# Tuning a helical minibinder against a MogA/MoaB family protein

The starting design is a helical minibinder of 66 residues with no reliably predicted way of sitting on its target, a MogA/MoaB family molybdenum cofactor biosynthesis protein from Micrococcales.

Starting design: DDDEIKEIAQKVVRLLENLRRNKIDLSDESIKNIVKRVAEKYGDDDDDKDLKRKLKEELRKQRKKR

Target: MTAEPTRGRAAVVVVSTQAAADPALDRTGPVIVDWLRDRGFTTSDPIIVPDGGAITETVTAELLADARVVITTGGTGVTPTDRTPEAVAGLIDLELPGITEEIRRRGLAGAGPTALLTRGVAGVTNAGCLLVTLPGSRGGVSDGLAVLDGVLDHVVAQVHGEGHAPRSAS

Co-folded model of the target and the binder:
Amino acid sequence: MTAEPTRGRAAVVVVSTQAAADPALDRTGPVIVDWLRDRGFTTSDPIIVPDGGAITETVTAELLADARVVITTGGTGVTPTDRTPEAVAGLIDLELPGITEEIRRRGLAGAGPTALLTRGVAGVTNAGCLLVTLPGSRGGVSDGLAVLDGVLDHVVAQVHGEGHAPRSAS
Amino acid sequence: DDDEIKEIAQKVVRLLENLRRNKIDLSDESIKNIVKRVAEKYGDDDDDKDLKRKLKEELRKQRKKR
């Protein structure tokens, strides 16, 4: 079954120094892109930035281009360059901590205690975009997408279906 | 076109205001990088420099109004 007509634009941002130097090393971005396309979003190939790079600027540009969903992967651990949560937290208007808590819970069950070290954030931006930061591992992405499968339609419907929100600037 | 550029610049200003309310103050360099990336999304290769210049000019004008 092919995807329904587009539900708007989505974007995938991969935070990885190795993949920024060699895109063939990106093992998670295409998985997320396919996941979004299967759910009806128009989604380009992943945008790859190095760790510690221009994450805020990259995500902000996607919001300005009317992305309804932005998913990042990588940069959520505790190394000095793991700054994805800090780079995007200021873009979130309505925090959704249950999403990140459930991703962490699944990581504990699957990968073990190192899942406690992930620092992802999730929420809805002022413009109505669902913004979620995922771990950089294949397992962390799989856990994240499984969690999002349960809530994606509800979040998109609530943001765009009630009272015609978000409103255009005027 | 010029109307589209003005609308994008207004969105940038609004986002910057939201970031400031959340204690994030982007440097001028970061703002330039945002303009560059936005221009890359709306322009083709031949038009990127012109679109980037127009966006920077309009953003500068709209920030002065504040």
């Amino acid at each position: 079954m092919t995807a329904e007509p587009t539900r708007g634009r989505a974007a995938v941002v991969v935070v990885s120094t190795q993949a920024a130097a060699d895109p063939a090393l990106d093992r998670t971005g295409p998985v997320i892109v396919d996941w979004l396309r299967d759910r009806g979003f128009t989604t380009s190939d992943p945008i790859i930035v190095p760790d510690g790079g221009a994450i805020t600027e990259t995500v902000t540009a996607e919001l300005l281009a009317d992305a309804r969903v932005v998913i990042t992967t990588g940069g959520t651990g505790v190394t000095p360059t793991d700054r994805t949560p800090e780079a995007v937290a200021g873009l979130i208007d309505l925090e959704l901590p249950g999403i990140t808590e459930e991703i962490r819970r699944r990581g504990l069950a699957g990968a073990g205690p190192t899942a406690l070290l992930t620092r992802g954030v999730a929420g809805v931006t002022n413009a109505g975009c669902l913004l979620v930061t995922l771990p950089g591992s294949r397992g962390g992405v799989s856990d994240g997408l499984a969690v999002l499968d349960g809530v994606l339609d509800h979040v998109v419907a609530q943001v765009h279906g009630e009272g015609h929100a978000p409103r255009s600037a005027s | 076109d010029d109307d589209e550029i003005k609308e994008i610049a207004q969105k940038v200003v609004r986002l910057l205001e939201n970031l400031r309310r959340n204690k994030i103050d982007l440097s001028d360099e970061s703002i330039k990088n945002i303009v560059k990336r936005v221009a890359e999304k709306y322009g083709d290769d031949d038009d990127d420099k012109d679109l980037k210049r127009k966006l920077k000019e309009e953003l500068r004008k709209q920030r002065k109004k504040r």

Every structure and every shift in binding described here is computed, not measured. Each variant is made from the working design, meaning the best binder so far, and is compared with it.

## I34N

Q: Assume I34N is introduced in the binder's helix 2. Is binding predicted to drop?

A: Yes, it is predicted to drop. Asparagine puts a polar amide where a branched hydrocarbon was. Neither design has a dependable placement on the target, so contacts cannot explain the loss. The starting design stays.

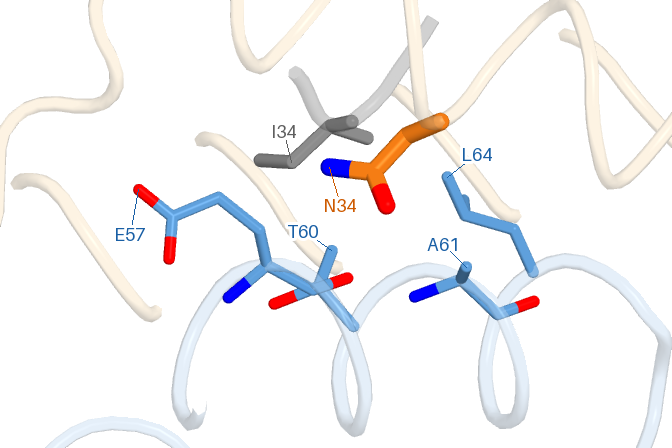
I34N near target Glu57, Thr60, Ala61 and Leu64, with the old side chain in gray, the new one in orange and target residues in blue. Dashes in these pictures mark polar contacts in a single prediction; the text follows the consensus of the predictions, so the two can differ.

## V12Y, N18Q and I34K

Q: Do V12Y and N18Q in helix 1, with I34K in helix 2, hurt or help predicted binding?

A: They hurt, and are discarded. Two aliphatic side chains give way to a bulky ring and a positive charge, while an amide lengthens. The binder's position remains uncertain, and no single change can be blamed.

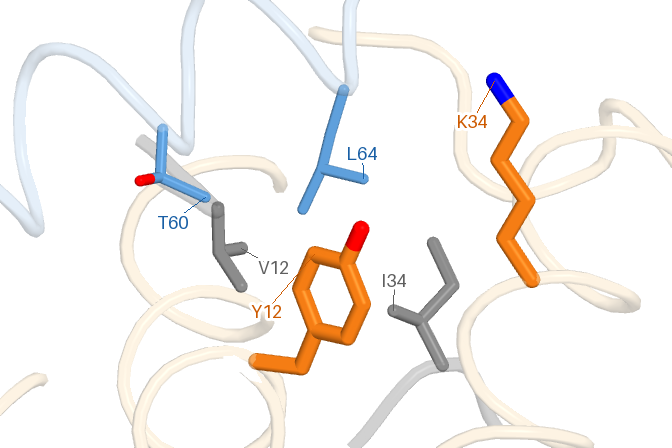
I34K and V12Y near target Thr60 and Leu64, with the old binder laid onto the new pose.

## N18L, N22S and I34V

Q: How do N18L and N22S in helix 1, with I34V in helix 2, change binding?

A: They leave predicted binding about as it is. Valine keeps position 34 branched and nonpolar, but there is still no settled interface to interpret. The changes are not kept.

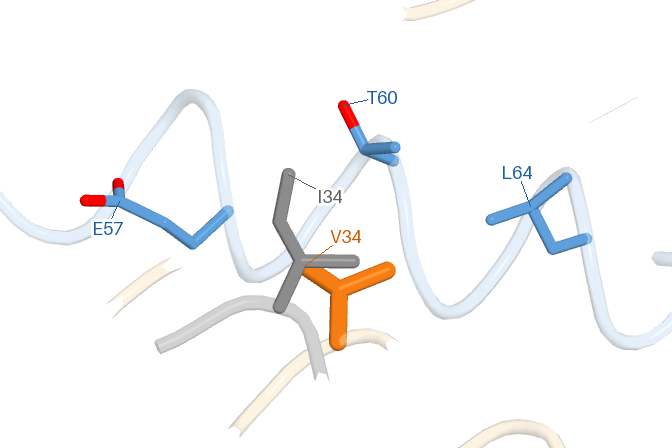
I34V beside target Glu57, Thr60 and Leu64.

## L19T and Y42M

Q: Suppose helix 1 receives L19T and helix 2 receives Y42M. Is binding predicted to drop?

A: No, it is predicted to stay roughly level. With a small polar threonine and a flexible methionine in place, the binder still finds no clear site. The starting design remains the working design.

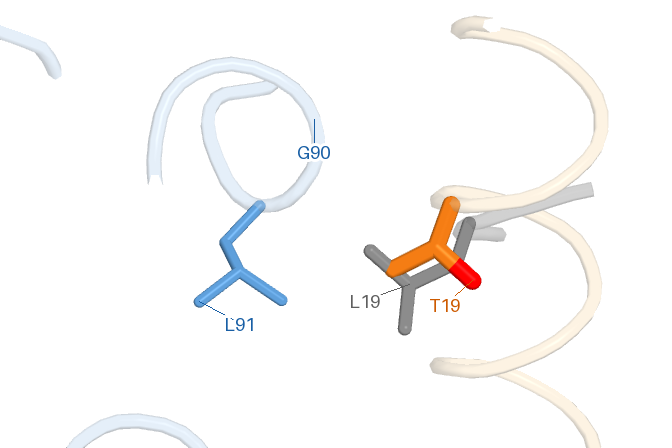
L19T with target Gly90 and Leu91.

## L15V and L19Y

Q: Do L15V and L19Y, both in helix 1, hurt or help?

A: They help predicted binding, and the binder now takes up a defined position. Its Tyr19 rests against target Thr56, Gly90 and Leu91 and hydrogen-bonds to the backbone of target Ala87. Its Val15 just grazes target Thr60, Leu64 and Leu91.

The smaller valine may let the helix approach while the ring covers a shallow patch, though the effects are not separated. Both changes enter the working design.

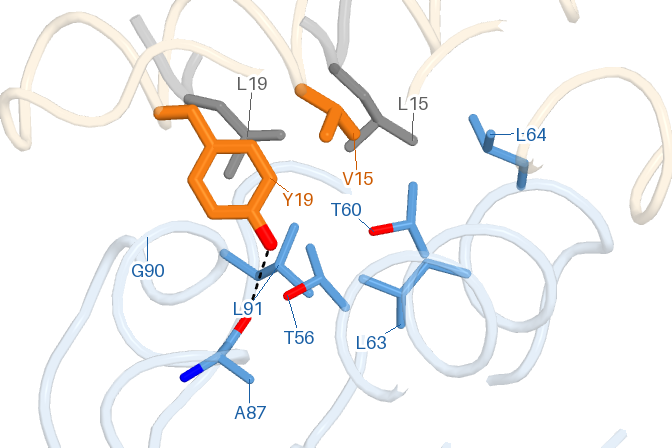
L19Y and L15V among target Thr56, Thr60, Leu64, Ala87, Gly90 and Leu91.

## I8V and K11R

Q: What do I8V and K11R in helix 1 do to binding?

A: They erode predicted binding and are set aside. In the working design, binder Ile8 brushes target Leu64, and binder Lys11 forms a salt bridge with target Asp66. Both swaps are conservative, yet the variant's placement becomes uncertain. The contacts do not show why.

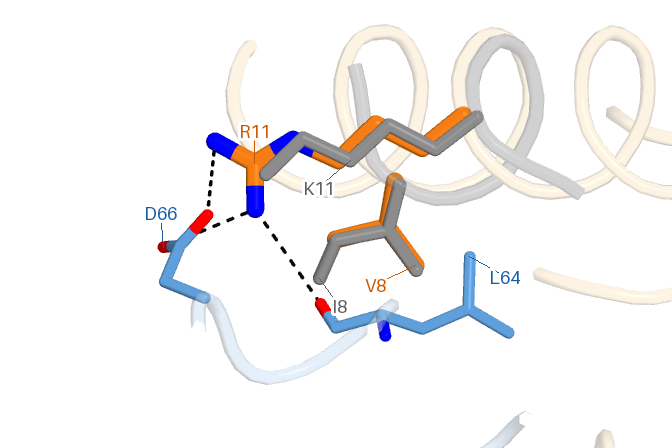
K11R and I8V near target Leu64 and Asp66.

## V15I and Y42E

Q: Assume V15I is made in helix 1 and Y42E in helix 2. Is binding expected to fall?

A: Yes, it is predicted to fall sharply, so neither is kept. Binder Val15 lightly meets target Thr60, Leu64 and Leu91. Binder Tyr42 lies against target Ala65 and hydrogen-bonds to the target's Asp66 and Leu64 backbone. The variant has no dependable fit. Glutamate may be repelled by Asp66, or isoleucine may crowd the interface.

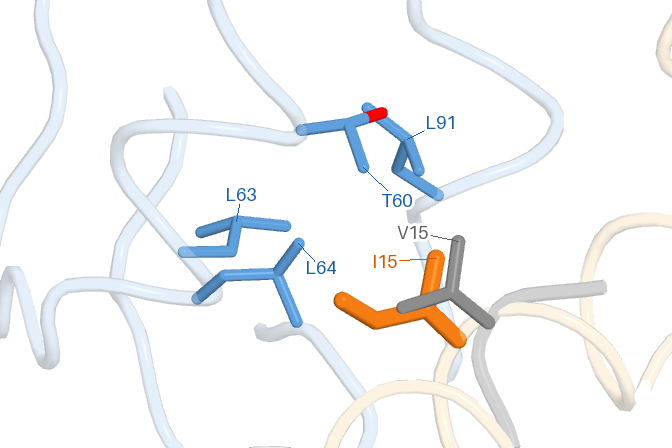
V15I with target Thr60, Leu63, Leu64 and Leu91.

## V12F and I34L

Q: Does pairing V12F in helix 1 with I34L in helix 2 hurt or help?

A: It hurts predicted binding badly, and the pair is dropped. Binder Val12 sits against target Leu64, and binder Ile34 against target Glu57 and Thr60, an arrangement the variant no longer reliably adopts. Both replacements are hydrophobic, which suggests a problem of shape: phenylalanine is much larger, and leucine branches at a different carbon.

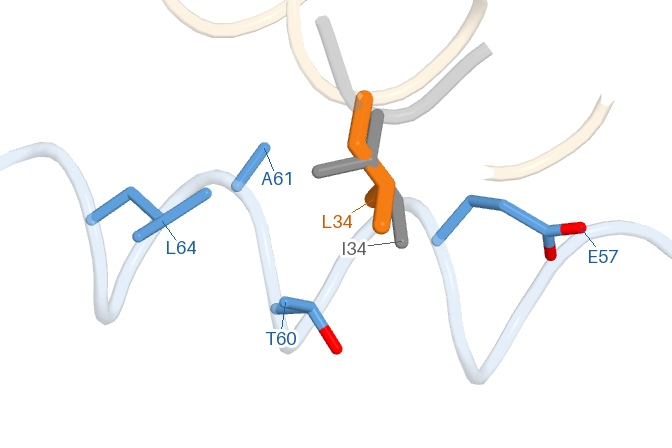
I34L beside target Glu57, Thr60, Ala61 and Leu64.

## N22H and L26N

Q: Briefly, how do N22H in helix 1 and L26N in the following loop affect binding?

A: They greatly weaken predicted binding and are rejected. Binder Asn22 contacts target Gly90 and hydrogen-bonds to its backbone, while binder Leu26 skims target Thr56. The variant cannot be placed with confidence. Histidine may miss the amide's bonding geometry, or the loop may need its nonpolar leucine.

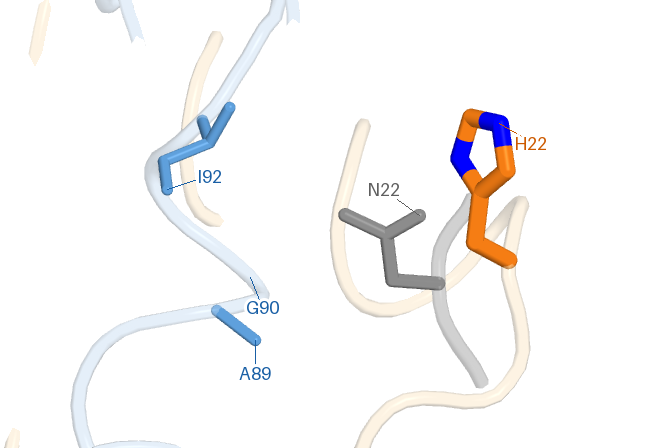
N22H near target Ala89, Gly90 and Ile92, with the variant laid onto the earlier design's pose.

## R21N and S30A

Q: If R21N is introduced in helix 1 and S30A in helix 2, is binding predicted to drop?

A: Yes, a drop is predicted, and the working design stands. Binder Arg21 makes a salt bridge with target Asp93, and binder Ser30 touches and hydrogen-bonds to target Glu57. Asparagine lacks the charge and alanine lacks the hydroxyl, so either loss could explain why the variant has no settled position.

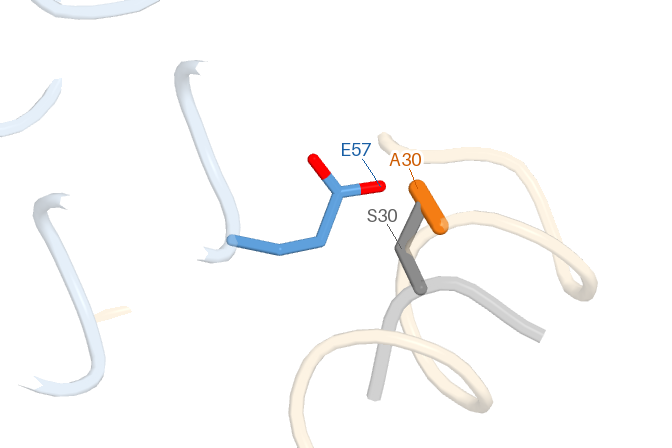
S30A next to target Glu57.

## K11R, V12A and K41R

Q: Do K11R and V12A in helix 1, with K41R in helix 2, hurt or help?

A: They help predicted binding, and all three are carried forward. Where binder Lys11 had a salt bridge to target Asp66, Arg11 lies against target Leu64 and Asp66 and hydrogen-bonds to the Leu64 backbone. Binder Ala12 keeps valine's contact with that leucine. Binder Arg41 retains the salt bridge to target Glu62 and stays near the target's like-charged Arg9, but loses lysine's packing against target Ala61, Glu62 and Ala65.

Elsewhere in the binder, Val15 settles onto target Leu63 and Leu64, Arg14 gains a backbone hydrogen bond to target Asn126, and Tyr42 loses its bond to the target's Leu64 backbone. The small alanine may let helix 1 sit closer, though no change is tested alone.

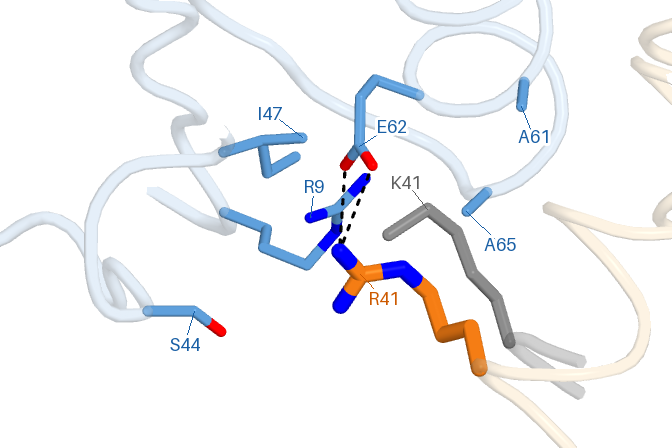
K41R among target Arg9, Ser44, Ile47, Ala61, Glu62 and Ala65.

## I8F, R14Q and Y19R

Q: How do I8F, R14Q and Y19R, all in helix 1, change binding?

A: They erode predicted binding severely and are not adopted. In the working design, Ile8 grazes target Leu64 and the Arg14 backbone bonds to target Asn126. Binder Tyr19 covers target Thr56, Gly90 and Leu91 and now hydrogen-bonds to target Thr60. The variant loses its defined placement, perhaps because a charge suits that uncharged patch poorly, although the other changes may contribute.

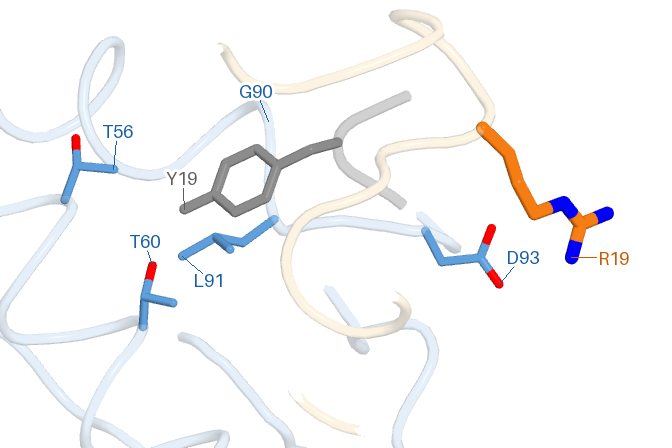
Y19R near target Thr56, Thr60, Gly90, Leu91 and Asp93, with the variant laid onto the earlier design's pose.

## R41D

Q: Assume R41D alone is introduced in helix 2. Is binding predicted to drop?

A: Yes, it is predicted to drop steeply, and no reliable fit remains. Binder Arg41 pairs with target Glu62 despite the target's nearby Arg9. Aspartate might seem a good partner for Arg9, but it is short, gives up the salt bridge and probably repels Glu62. Arginine stays.

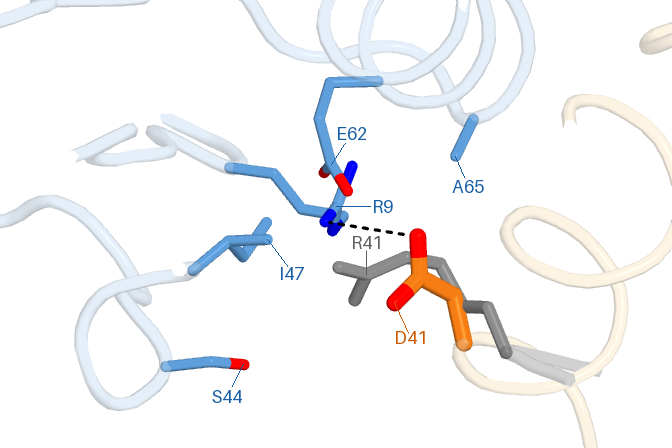
R41D with target Arg9, Ser44, Ile47, Glu62 and Ala65.

## E17D and R37E

Q: Do E17D in helix 1 and R37E in helix 2 hurt or help?

A: They hurt predicted binding greatly and are discarded. Binder Glu17 only brushes target Asn126, whereas binder Arg37 lies along target Thr58 and Ala61 and hydrogen-bonds to the threonine. The variant's position is unresolved. Reversing a charge beside an acidic target helix is the likelier cause, but it is not isolated.

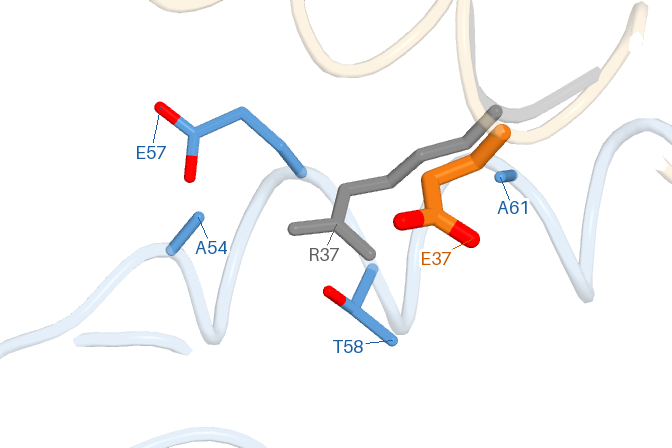
R37E near target Ala54, Glu57, Thr58 and Ala61.

## R11M, N18Q and I34Y

Q: In short, what do R11M and N18Q in helix 1, with I34Y in helix 2, do to binding?

A: They cut predicted binding sharply, and none is kept. Binder Arg11 hydrogen-bonds to the target backbone at Leu64, as binder Asn18 does at Gly90, Leu91 and Ile92. Binder Ile34 fits against target Glu57 and Thr60. The variant has no clear seat, and each change is a plausible cause: methionine's side chain cannot donate a hydrogen bond, glutamine moves the amide outward, and tyrosine adds bulk.

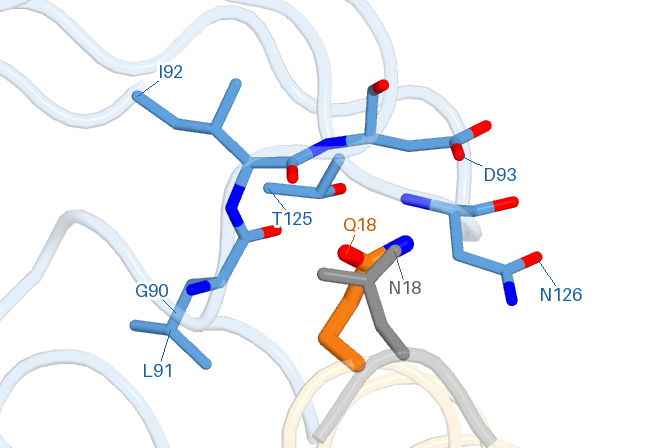
N18Q near target Gly90, Leu91, Ile92 and Asn126, with the variant laid onto the earlier design's pose.

## A12M

Q: Suppose A12M is made in helix 1. Is binding expected to weaken?

A: Yes, it is predicted to weaken, so alanine stays. Binder Met12 still contacts target Leu64, but other contacts disappear: binder Val15 with target Leu63, binder Asn33 with target Glu57, and the salt bridge from binder Arg21 to target Asp93. The longer side chain may act as a wedge that shifts the whole binder.

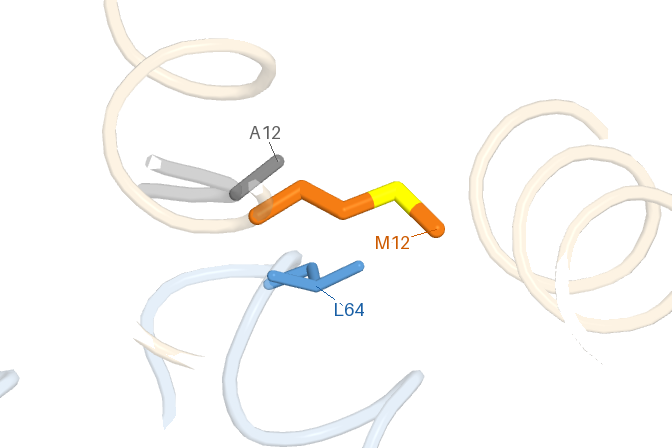
A12M beside target Leu64.

## L16M

Q: Does L16M in helix 1 hurt or help?

A: It helps predicted binding greatly and joins the working design. Neither leucine nor methionine makes a lasting contact with the target here, so the contacts do not explain the gain. One possibility is that flexible methionine adjusts how the binder's own helices fit together.

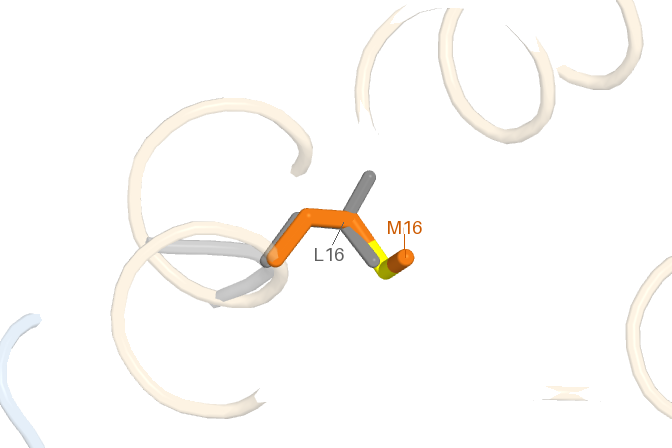
L16M, with no target residue close enough to be drawn.

## I34S

Q: How does I34S in helix 2 change binding?

A: It erodes predicted binding heavily, and isoleucine stays. Binder Ile34 presses against target Glu57 and Thr60, while Ser34 bonds to the Glu57 backbone and touches target Thr60 and Ala61. Binder Asn22 also gains a bond to the target's Ile92 backbone.

However, binder Val15 loses its packing against target Leu64, and binder Tyr19 and Arg37 lose their hydrogen bonds to target Thr60 and Thr58, respectively. The new polar contacts apparently cannot replace well-fitted nonpolar bulk.

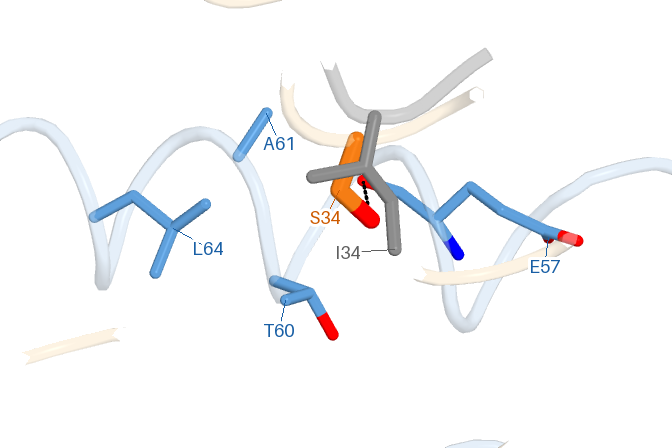
I34S with target Glu57, Thr60, Ala61 and Leu64.

## R14L and Y19M

Q: Assume R14L and Y19M are introduced in helix 1. Is binding predicted to drop?

A: No, it is predicted to rise, and both are kept. Binder Leu14 loses arginine's packing against target Asn126 but retains the backbone hydrogen bond, which needs no particular side chain. Binder Met19 rests on target Thr60 and Leu91, giving up tyrosine's bond to Thr60 and its contacts with target Thr56 and Gly90. A flexible nonpolar chain may fit this patch better, though either change could supply the gain.

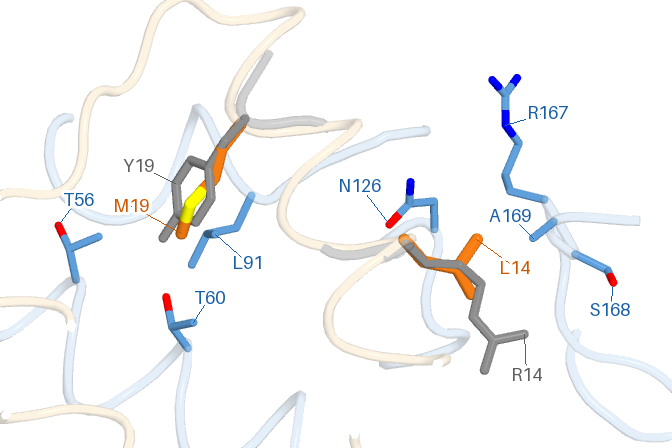
Y19M and R14L with target residues including Thr56, Thr60, Leu91 and Asn126.

## The resulting design

The best design overall carries K11R, V12A, R14L, L15V, L16M, L19M and K41R relative to the start. It is predicted to bind far better than the starting design, through a confidently modelled interface.

Its sequence: DDDEIKEIAQRAVLVMENMRRNKIDLSDESIKNIVKRVAERYGDDDDDKDLKRKLKEELRKQRKKR

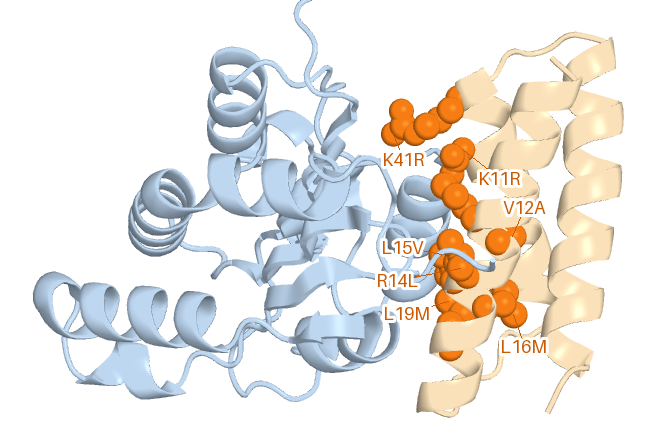
The whole final complex, with the target in pale blue, the binder in pale orange and the side chains that differ from the start as orange spheres.

## What this target wants from a binder

The predictions favor a nonpolar center of modest side chains over target Thr60, Ala61, Leu63, Leu64 and Leu91, supplied by binder Val15, Met19, Ile34, Val38 and, from helix 3, Leu55. Single changes in the binder support isoleucine over serine or asparagine at 34, alanine over methionine at 12, and methionine over leucine at 16, which has no steady contact with the target.

Around that center, the models favor polar groups of suitable reach. Binder Asn18 bonds to the target backbone from Gly90 to Ile92, and binder Asn22 to that of Gly90. Binder Ser30 and Arg37 bond to target Glu57 and Thr58, respectively, and binder Tyr42 covers target Ala65. The binder's Arg11, Arg21 and Arg41 pair with the target's Asp66, Asp93 and Glu62, in that order.

The predictions argue against an acidic residue at binder position 41 and against trading the packing at 34 for a hydrogen bond. More tentatively, because the changes come in groups, they also disfavor acids at 37 and 42, aromatic rings at 12 and 34, a charge at 19, and replacing the asparagines at 18 and 22 once they engage the target's backbone.